# Exploring an antibody's interface with a blue copper protein

The surface this antibody Fv covers is mostly loops, edged by short stretches of strand and helix, and it mixes hydrophobic side chains with polar and charged ones. It belongs to a bacterial blue (type 1) copper domain-containing protein.

Target sequence: MPHTLTDDPTKAAKPSDAALPSGAQAWDSGQLNGGQSFSHTFDTPGDYTYFCIPHESLGMVGHITVTP

Starting design: VH: EVQLVESGGGLIQPGGSLRLSCSASEFDENLALSTWVRQAPGKGLEWVSIITRYGNTSYADSVKGRFSISRDDSRNTLYLQMNSLRAEDTAVYYCARLSYSFGINGENSFRVIWGQGTMVTVSS VL: QSALTQPPSASGSPGQSVTISCTGTRSDFGDDYILSWYQQHPGKAPKLIISEVSIRQSGVPARFSGSKSGNRASLTVSGLQTEDEADYYCSSLDLDPYTYVFGTGTKVTVL

Predicted complex (target, then binder):
Amino acid sequence: MPHTLTDDPTKAAKPSDAALPSGAQAWDSGQLNGGQSFSHTFDTPGDYTYFCIPHESLGMVGHITVTP
Amino acid sequence: EVQLVESGGGLIQPGGSLRLSCSASEFDENLALSTWVRQAPGKGLEWVSIITRYGNTSYADSVKGRFSISRDDSRNTLYLQMNSLRAEDTAVYYCARLSYSFGINGENSFRVIWGQGTMVTVSS
Amino acid sequence: QSALTQPPSASGSPGQSVTISCTGTRSDFGDDYILSWYQQHPGKAPKLIISEVSIRQSGVPARFSGSKSGNRASLTVSGLQTEDEADYYCSSLDLDPYTYVFGTGTKVTVL
């Protein structure tokens, strides 16, 4: 089953499903299949909202808070 | 925990209309795909209609053009408008919410919440 | 569209295994779908027991397992117990377009 980890407001069907703190760049893992992983370094503190592109319609949305 | 309660079922003559409601016990900001599934007495489960988080709708062929699914997020309520009812529409109607979420430990999870059902009888 | 095909019944004695098949078309098992199994006791709403082919839901005993090969999914109940007597439905949620299909259902009887 395909998944993504995506924080790119231009790719979200609902605006609330993607959010970046000021100064942070959008990111997108691309398609991940079973057993694959994605890592991302968070240099900008703040609240991130990210989603799974194929499963956004089912509510696959996550939240991360990065502290200084 | 969200609980779903259906209402609006009853006895109606063929050609009549009913509107079913499905109320959620609390607002869920991660609202998922909402669906109606029916079960005729002694028969299996039959999908009726879906409405997505985007508002897109889809219908089983047996109800297209007669049934309309809608949602009022301010009231946490799902609706099924049933027009031109026929004897074969007689069933218990369930609402359900389907969600697919990121897991805490990296395991994704698919969840389904069902209501208790409301009976619709279409008979002369 | 068309219901997924299941055998109408299956039976076993306590402690035996029962396997229920669920056969779809290529379109039912496309690129992005969620295959699930539901258990329904008389007079009750269905209960999700297996999702994503093989993922057991919380509180579901390990004797329930799911698998799939091609257009055929299987639910196996090993170590059959009297409480497993119920109707079982497979389902496929296709996400392009959004369609939801249930199997024809299988009544499991514990002898």

Every structure and outcome here is a computed prediction, with no assay behind it. H: and L: mark the antibody's heavy and light chains, each numbered sequentially, and unprefixed residues are the target's. Each mutant is built on the running best.

## H:Arg53 to Asp and H:Tyr100 to Trp

In CDR-H2, H:Arg53 forms a salt bridge with Asp17. In CDR-H3, H:Tyr100 lies against Met1, His3, His55, Leu58 and Met60. Is the mutant a better, worse or equivalent binder?

Worse, by prediction, and its placement is uncertain. Aspartate could repel Asp17, or tryptophan could crowd its neighbors.

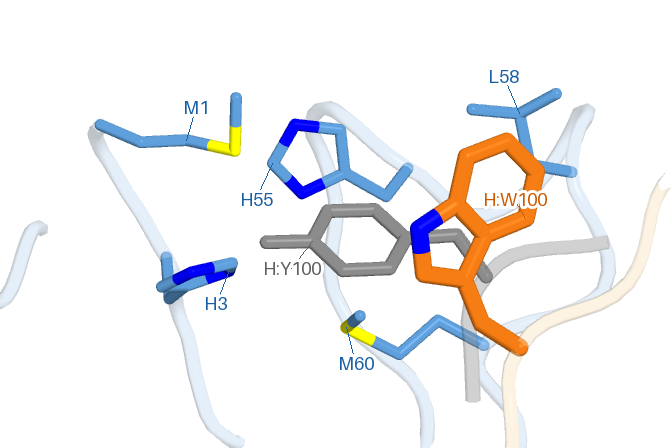
H:Tyr100 to Trp, overlaid on the earlier pose near His3, His55 and Met60, with the old side chain gray, the new one orange and target residues blue. These views use one predicted model apiece and draw its polar contacts as dashes; the text goes by what most predictions agree on, which may be fewer bonds.

## H:Tyr54 to Phe and H:Ser99 to Asp

H:Tyr54 rests on Ala13, Lys14, Glu56 and Ser57, hydrogen-bonding to the last two. H:Ser99 grazes Leu58. Do these substitutions weaken binding?

No, predicted binding looks unaffected. Phenylalanine keeps the packing without the hydrogen bonds, suggesting the hydroxyl is dispensable. The aspartate makes no lasting contact.

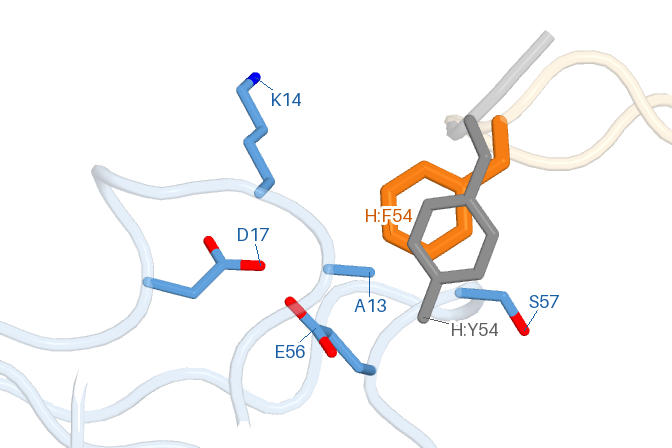
H:Tyr54 to Phe beside Ala13, Lys14, Glu56 and Ser57.

## H:Ala32 to Gly

H:Ala32, in CDR-H1, just brushes Ser57 and Leu58. Does removing its methyl group improve or worsen binding?

It improves predicted binding, and H:Gly32 is carried forward. Glycine also brushes Gly59, while hydrogen bonds to Glu56 and His55 disappear elsewhere. The contacts offer no clear explanation, though glycine may ease a tight fit or allow a more favorable backbone shape.

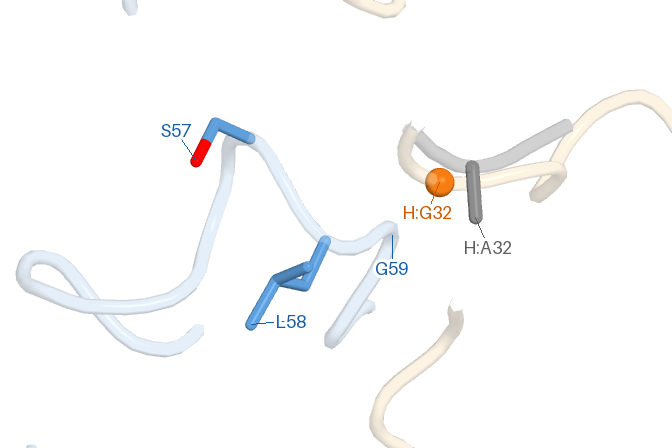
H:Ala32 to Gly near Ser57, Leu58 and Gly59.

## H:Tyr54 to Phe and H:Ser101 to Tyr

H:Tyr54 still covers Ala13, Lys14, Glu56 and Ser57, with a hydrogen bond to the Ser57 backbone. H:Ser101 grazes Met60. Is binding diminished in this mutant?

No, it is predicted to be enhanced, and both substitutions join the running best. Phenylalanine keeps the packing but loses the hydrogen bond, and the new tyrosine only skims Met60. These contacts don't explain the gain, and neither change can claim it alone.

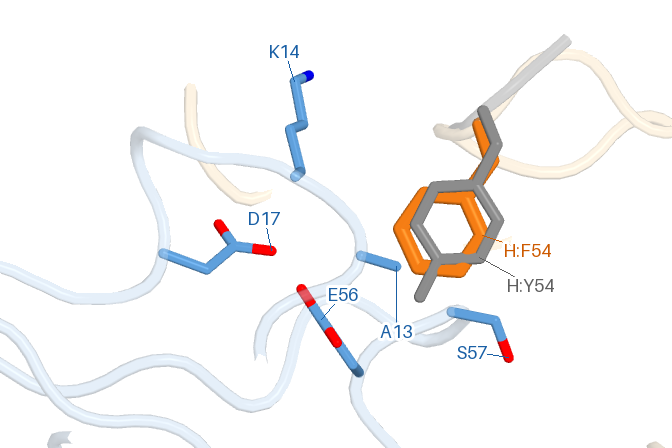
H:Tyr54 to Phe with Ala13, Lys14, Glu56 and Ser57.

## H:Phe54 to Asn and H:Phe102 to Pro

H:Phe54 covers the patch around Lys14 and Glu56. H:Phe102 nestles among Leu5, Tyr50, Phe51, Cys52, Met60, Val61 and Gly62. Which binds more tightly, the mutant or the running best?

The running best, by a wide predicted margin. Asparagine hardly reaches Ala13 and Lys14, and proline retains only Met60 and Val61. New CDR-H1 hydrogen bonds apparently cannot replace the lost packing.

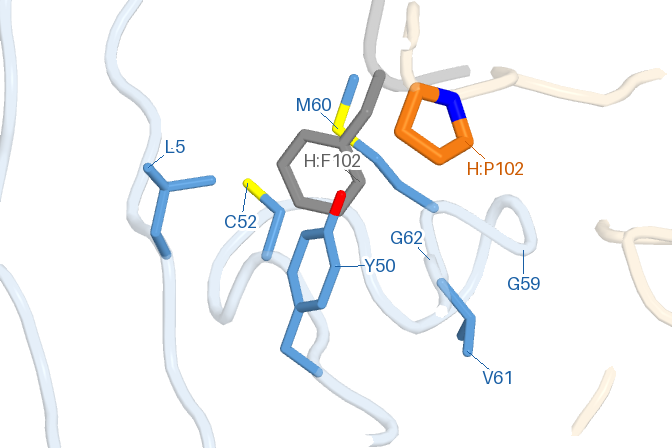
H:Phe102 to Pro among Leu5, Tyr50, Met60 and Val61.

## H:Arg53 to Tyr and L:Leu93 to Asn

H:Arg53 pairs with Asp17 but sits near the like charge of Lys14. L:Leu93, in CDR-L3, lightly touches Leu58. Has binding improved in this version?

No, predicted binding declines sharply. Tyrosine hydrogen-bonds to Asp17 and the Ser57 backbone, while asparagine has no stable contact. H:Tyr100 loses its packing on His55 and its backbone bonds to Leu58 and Met60, hinting at a disturbed CDR-H3.

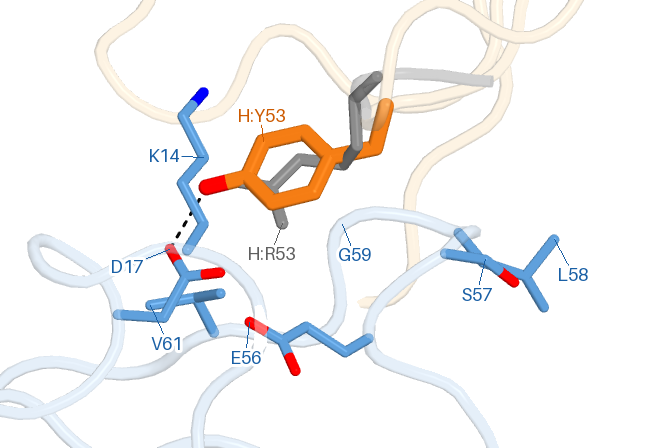
H:Arg53 to Tyr near Lys14, Asp17 and Ser57.

## H:Leu33 to Ser and H:Tyr100 to Phe

H:Leu33 presses on Leu58. H:Tyr100 spans Met1, His3, His55, Leu58 and Met60, with backbone hydrogen bonds to the last two. Better, worse or equivalent?

Far worse, the prediction says. Serine only grazes Ser57 and Leu58, and H:Phe110 also leaves Leu58. Phenylalanine at H:100 loses the histidines and the backbone bonds. Either a more exposed Leu58 or the missing hydroxyl could be responsible.

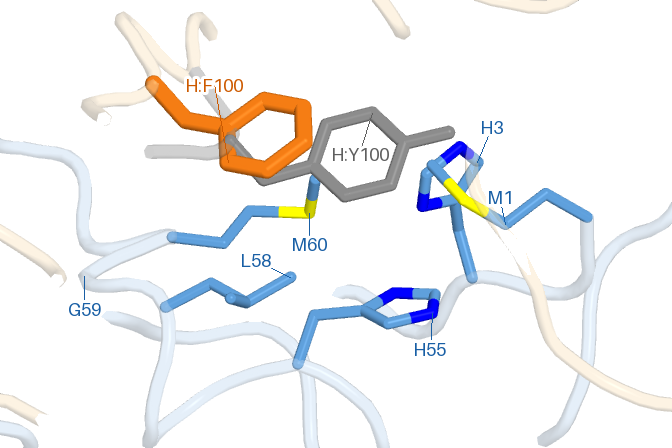
H:Tyr100 to Phe among Met1, His3, His55, Leu58 and Met60.

## H:Ser99 to Val and L:Tyr33 to Phe

Both sit at the fringe, with H:Ser99 brushing Leu58 and L:Tyr33 brushing Met1. Does changing them weaken binding?

Yes, computed binding falls steeply. Valine makes no steady contact and phenylalanine still brushes Met1, so the cause is probably indirect. H:Tyr100 loses both histidines and its backbone bond to Leu58, as though its loop has shifted.

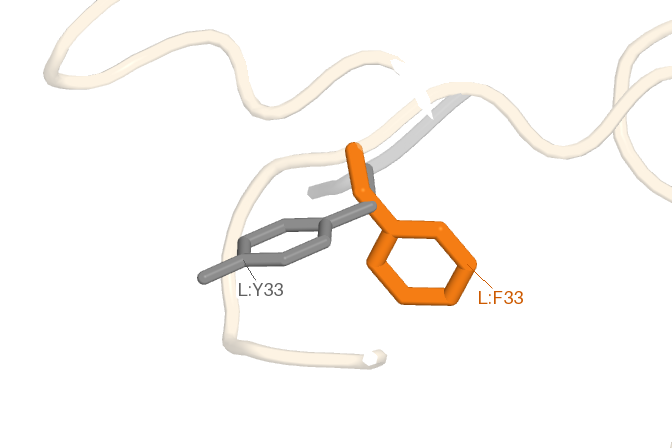
L:Tyr33 to Phe, with the old binder overlaid on the new pose and no target residue near enough to draw.

## H:Leu33 to Phe and L:Tyr98 to Phe

H:Leu33 sits against Leu58, and L:Tyr98 against Ser57. Do phenylalanines here improve or worsen binding?

They are expected to worsen it greatly. H:Phe33 still meets Leu58, but H:Phe110 no longer does, and L:Phe98 slips off Ser57. The larger ring may crowd Leu58's surroundings, or the polar Ser57 may favor a hydroxyl-bearing partner.

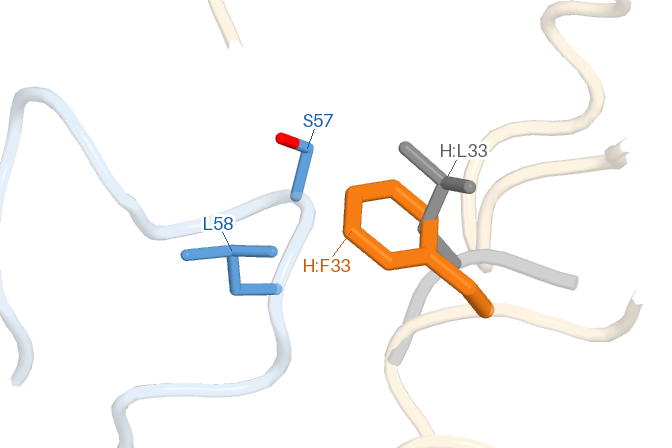
H:Leu33 to Phe beside Ser57 and Leu58.

## H:Arg53 to Tyr

Besides pairing with Asp17, H:Arg53 hydrogen-bonds to the Glu56 backbone and lies along Ser57 and Gly59. Is binding diminished when only this residue changes?

No, modelled binding is about the same, and the running best stays. Tyrosine hydrogen-bonds to Asp17 and the Ser57 backbone and spreads from Lys14 to Val61. Broader packing and relief of repulsion from Lys14 may offset the lost salt bridge. The earlier decline therefore probably involves L:Leu93 to Asn.

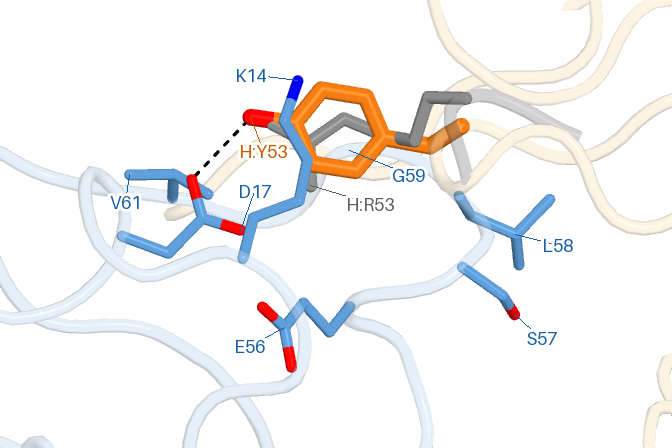
H:Arg53 to Tyr with Lys14, Asp17, Ser57 and Val61.

## H:Tyr101 to Ile and H:Phe102 to Leu

H:Tyr101 skims Met60, while H:Phe102 fills the hydrophobic patch around Leu5, Tyr50 and Val61. Does the mutant or the running best bind more tightly?

The running best is predicted to. Isoleucine has no persistent contact, and leucine gives up Phe51, Cys52 and Gly62, so thinner coverage is a plausible cause.

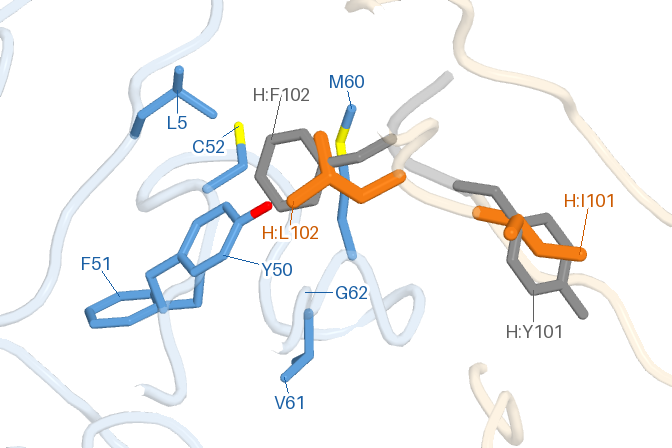
H:Phe102 to Leu and H:Tyr101 to Ile near Leu5, Tyr50 and Met60.

## H:Phe102 to Leu

Here H:Phe102, whose ring reaches Cys52 and Gly62 within that patch, changes alone. Has binding improved?

No, it declines in the prediction. Leucine adds a backbone hydrogen bond with Val61 but again misses Cys52 and Gly62. Hydrophobicity alone seems insufficient, and the patch probably favors a broad, flat ring.

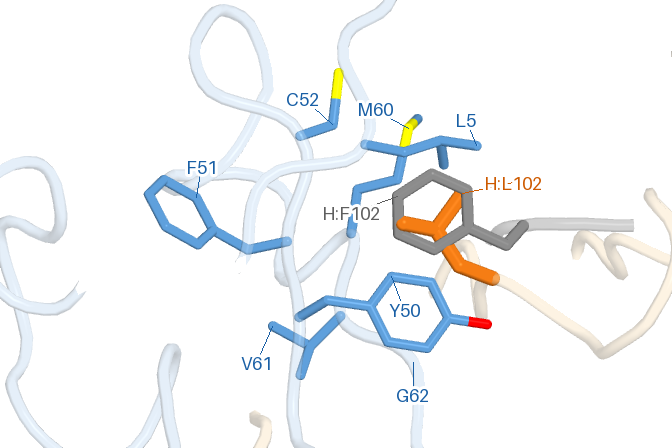
H:Phe102 to Leu among Leu5, Tyr50, Cys52, Val61 and Gly62.

## H:Gly32 to Val

H:Gly32 lightly touches Ser57, Leu58 and Gly59. Does valine make a better, worse or equivalent binder?

A far worse one is predicted, with no reliable pose to inspect. Glycine ahead of alanine, and valine well behind, suggests there is little room for a side chain.

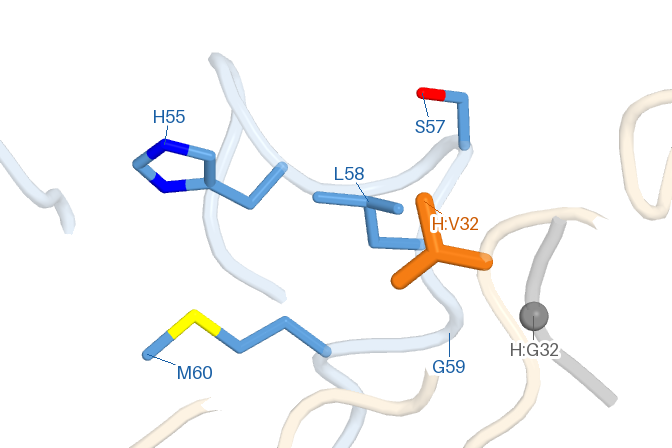
H:Gly32 to Val, overlaid on the earlier pose by Ser57, Leu58 and Gly59.

## H:Tyr100 to Arg and H:Tyr101 to Ile

H:Tyr100 bridges Met1, both nearby histidines, Leu58 and Met60, and H:Tyr101 grazes Met60. Do these substitutions weaken binding?

Yes, predicted binding drops heavily. Arginine keeps the backbone bonds and hydrogen-bonds to His3, but loses Met1, and H:Asn108 loses its bond to His3. Isoleucine still grazes Met60. The modest contact changes hardly explain the drop, though burying a charge among these residues may be costly.

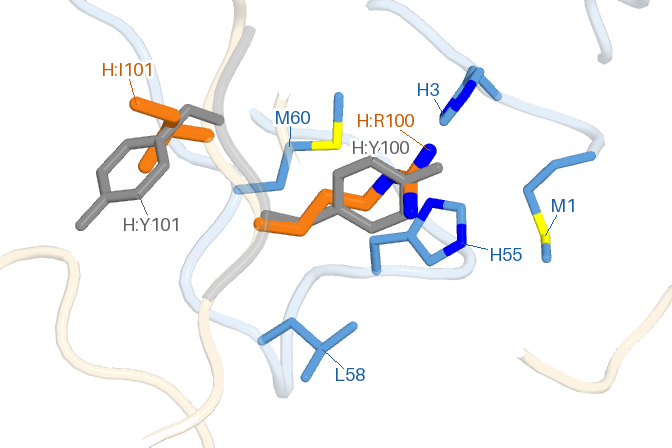
H:Tyr100 to Arg and H:Tyr101 to Ile near Met1, His3, His55 and Met60.

## H:Arg53 to Ile and H:Phe102 to Pro

H:Arg53 holds Asp17, and H:Phe102 covers the patch by Leu5 and Tyr50. Does this pair improve or worsen binding?

It worsens computed binding by a large margin. Isoleucine offers Asp17 no partner, proline loses Leu5, Phe51 and Cys52, and H:Tyr100's backbone bonds vanish. Proline may distort CDR-H3, although its effect is not isolated.

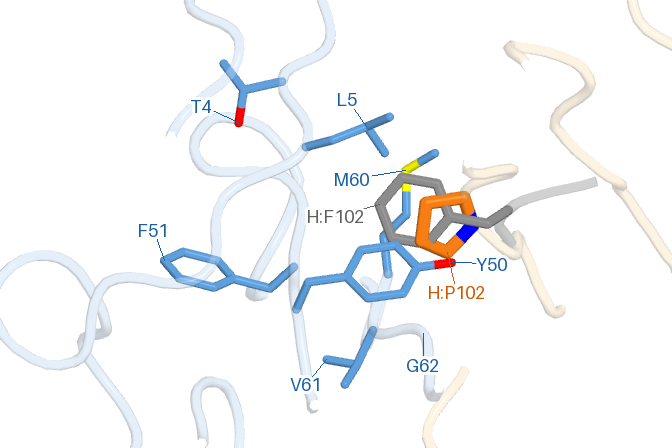
H:Phe102 to Pro near Leu5, Tyr50, Met60 and Val61.

## H:Arg53 to Tyr and H:Phe54 to Thr

H:Arg53 pairs with Asp17, next to H:Phe54 on Ala13, Lys14, Glu56 and Ser57. Is binding diminished in this mutant?

No, predicted binding is enhanced, and both substitutions are kept. Tyrosine again bonds to Asp17 and packs broadly, while threonine retains Ala13, Lys14 and Glu56. Because tyrosine alone is neutral, threonine seems to help in this pairing, perhaps because a small polar residue fits better beside the new ring.

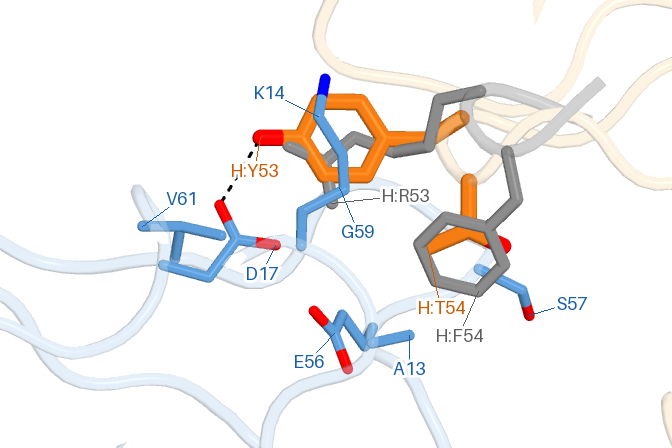
H:Arg53 to Tyr and H:Phe54 to Thr with Ala13, Lys14, Asp17 and Glu56.

## What this target wants

The overall best carries H:Gly32, H:Tyr53, H:Thr54 and H:Tyr101. It has a confidently modelled interface and is predicted to bind far better than the starting design.

Final design: VH: EVQLVESGGGLIQPGGSLRLSCSASEFDENLGLSTWVRQAPGKGLEWVSIITYTGNTSYADSVKGRFSISRDDSRNTLYLQMNSLRAEDTAVYYCARLSYYFGINGENSFRVIWGQGTMVTVSS VL: QSALTQPPSASGSPGQSVTISCTGTRSDFGDDYILSWYQQHPGKAPKLIISEVSIRQSGVPARFSGSKSGNRASLTVSGLQTEDEADYYCSSLDLDPYTYVFGTGTKVTVL

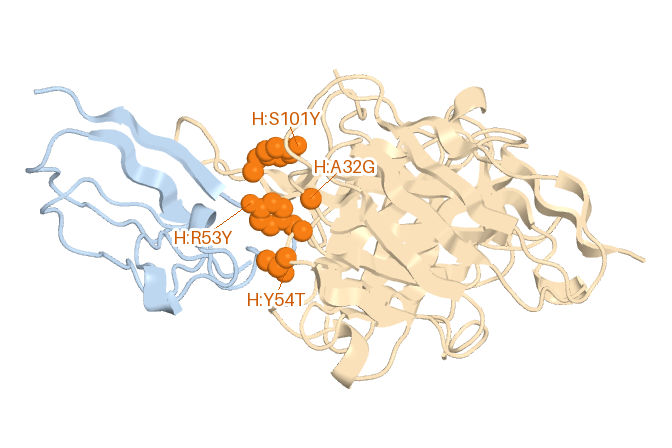
The final complex, with the target pale blue, the binder pale orange and side chains that differ from the start as orange spheres.

The predictions favor an aromatic CDR-H3 anchor, with phenylalanine at H:102 on the Leu5, Tyr50 and Val61 patch. They also favor keeping tyrosine at H:100, between the histidines and methionines, though it is never changed alone. Leu58 sits among the hydrophobic H:Leu33, H:Phe110 and L:Leu95, and Ser57 meets L:Tyr98.

At H:53, the favored side chains can bond to Asp17, and tyrosine does best with a small threonine beside it at H:54. At H:32, glycine is preferred.

The predictions argue against bulk at H:32 and a smaller residue at H:102. Less certainly, since the evidence comes from paired substitutions, they discourage an acid facing Asp17, a charge at H:100 and changes around Leu58, even at residues that scarcely reach the target.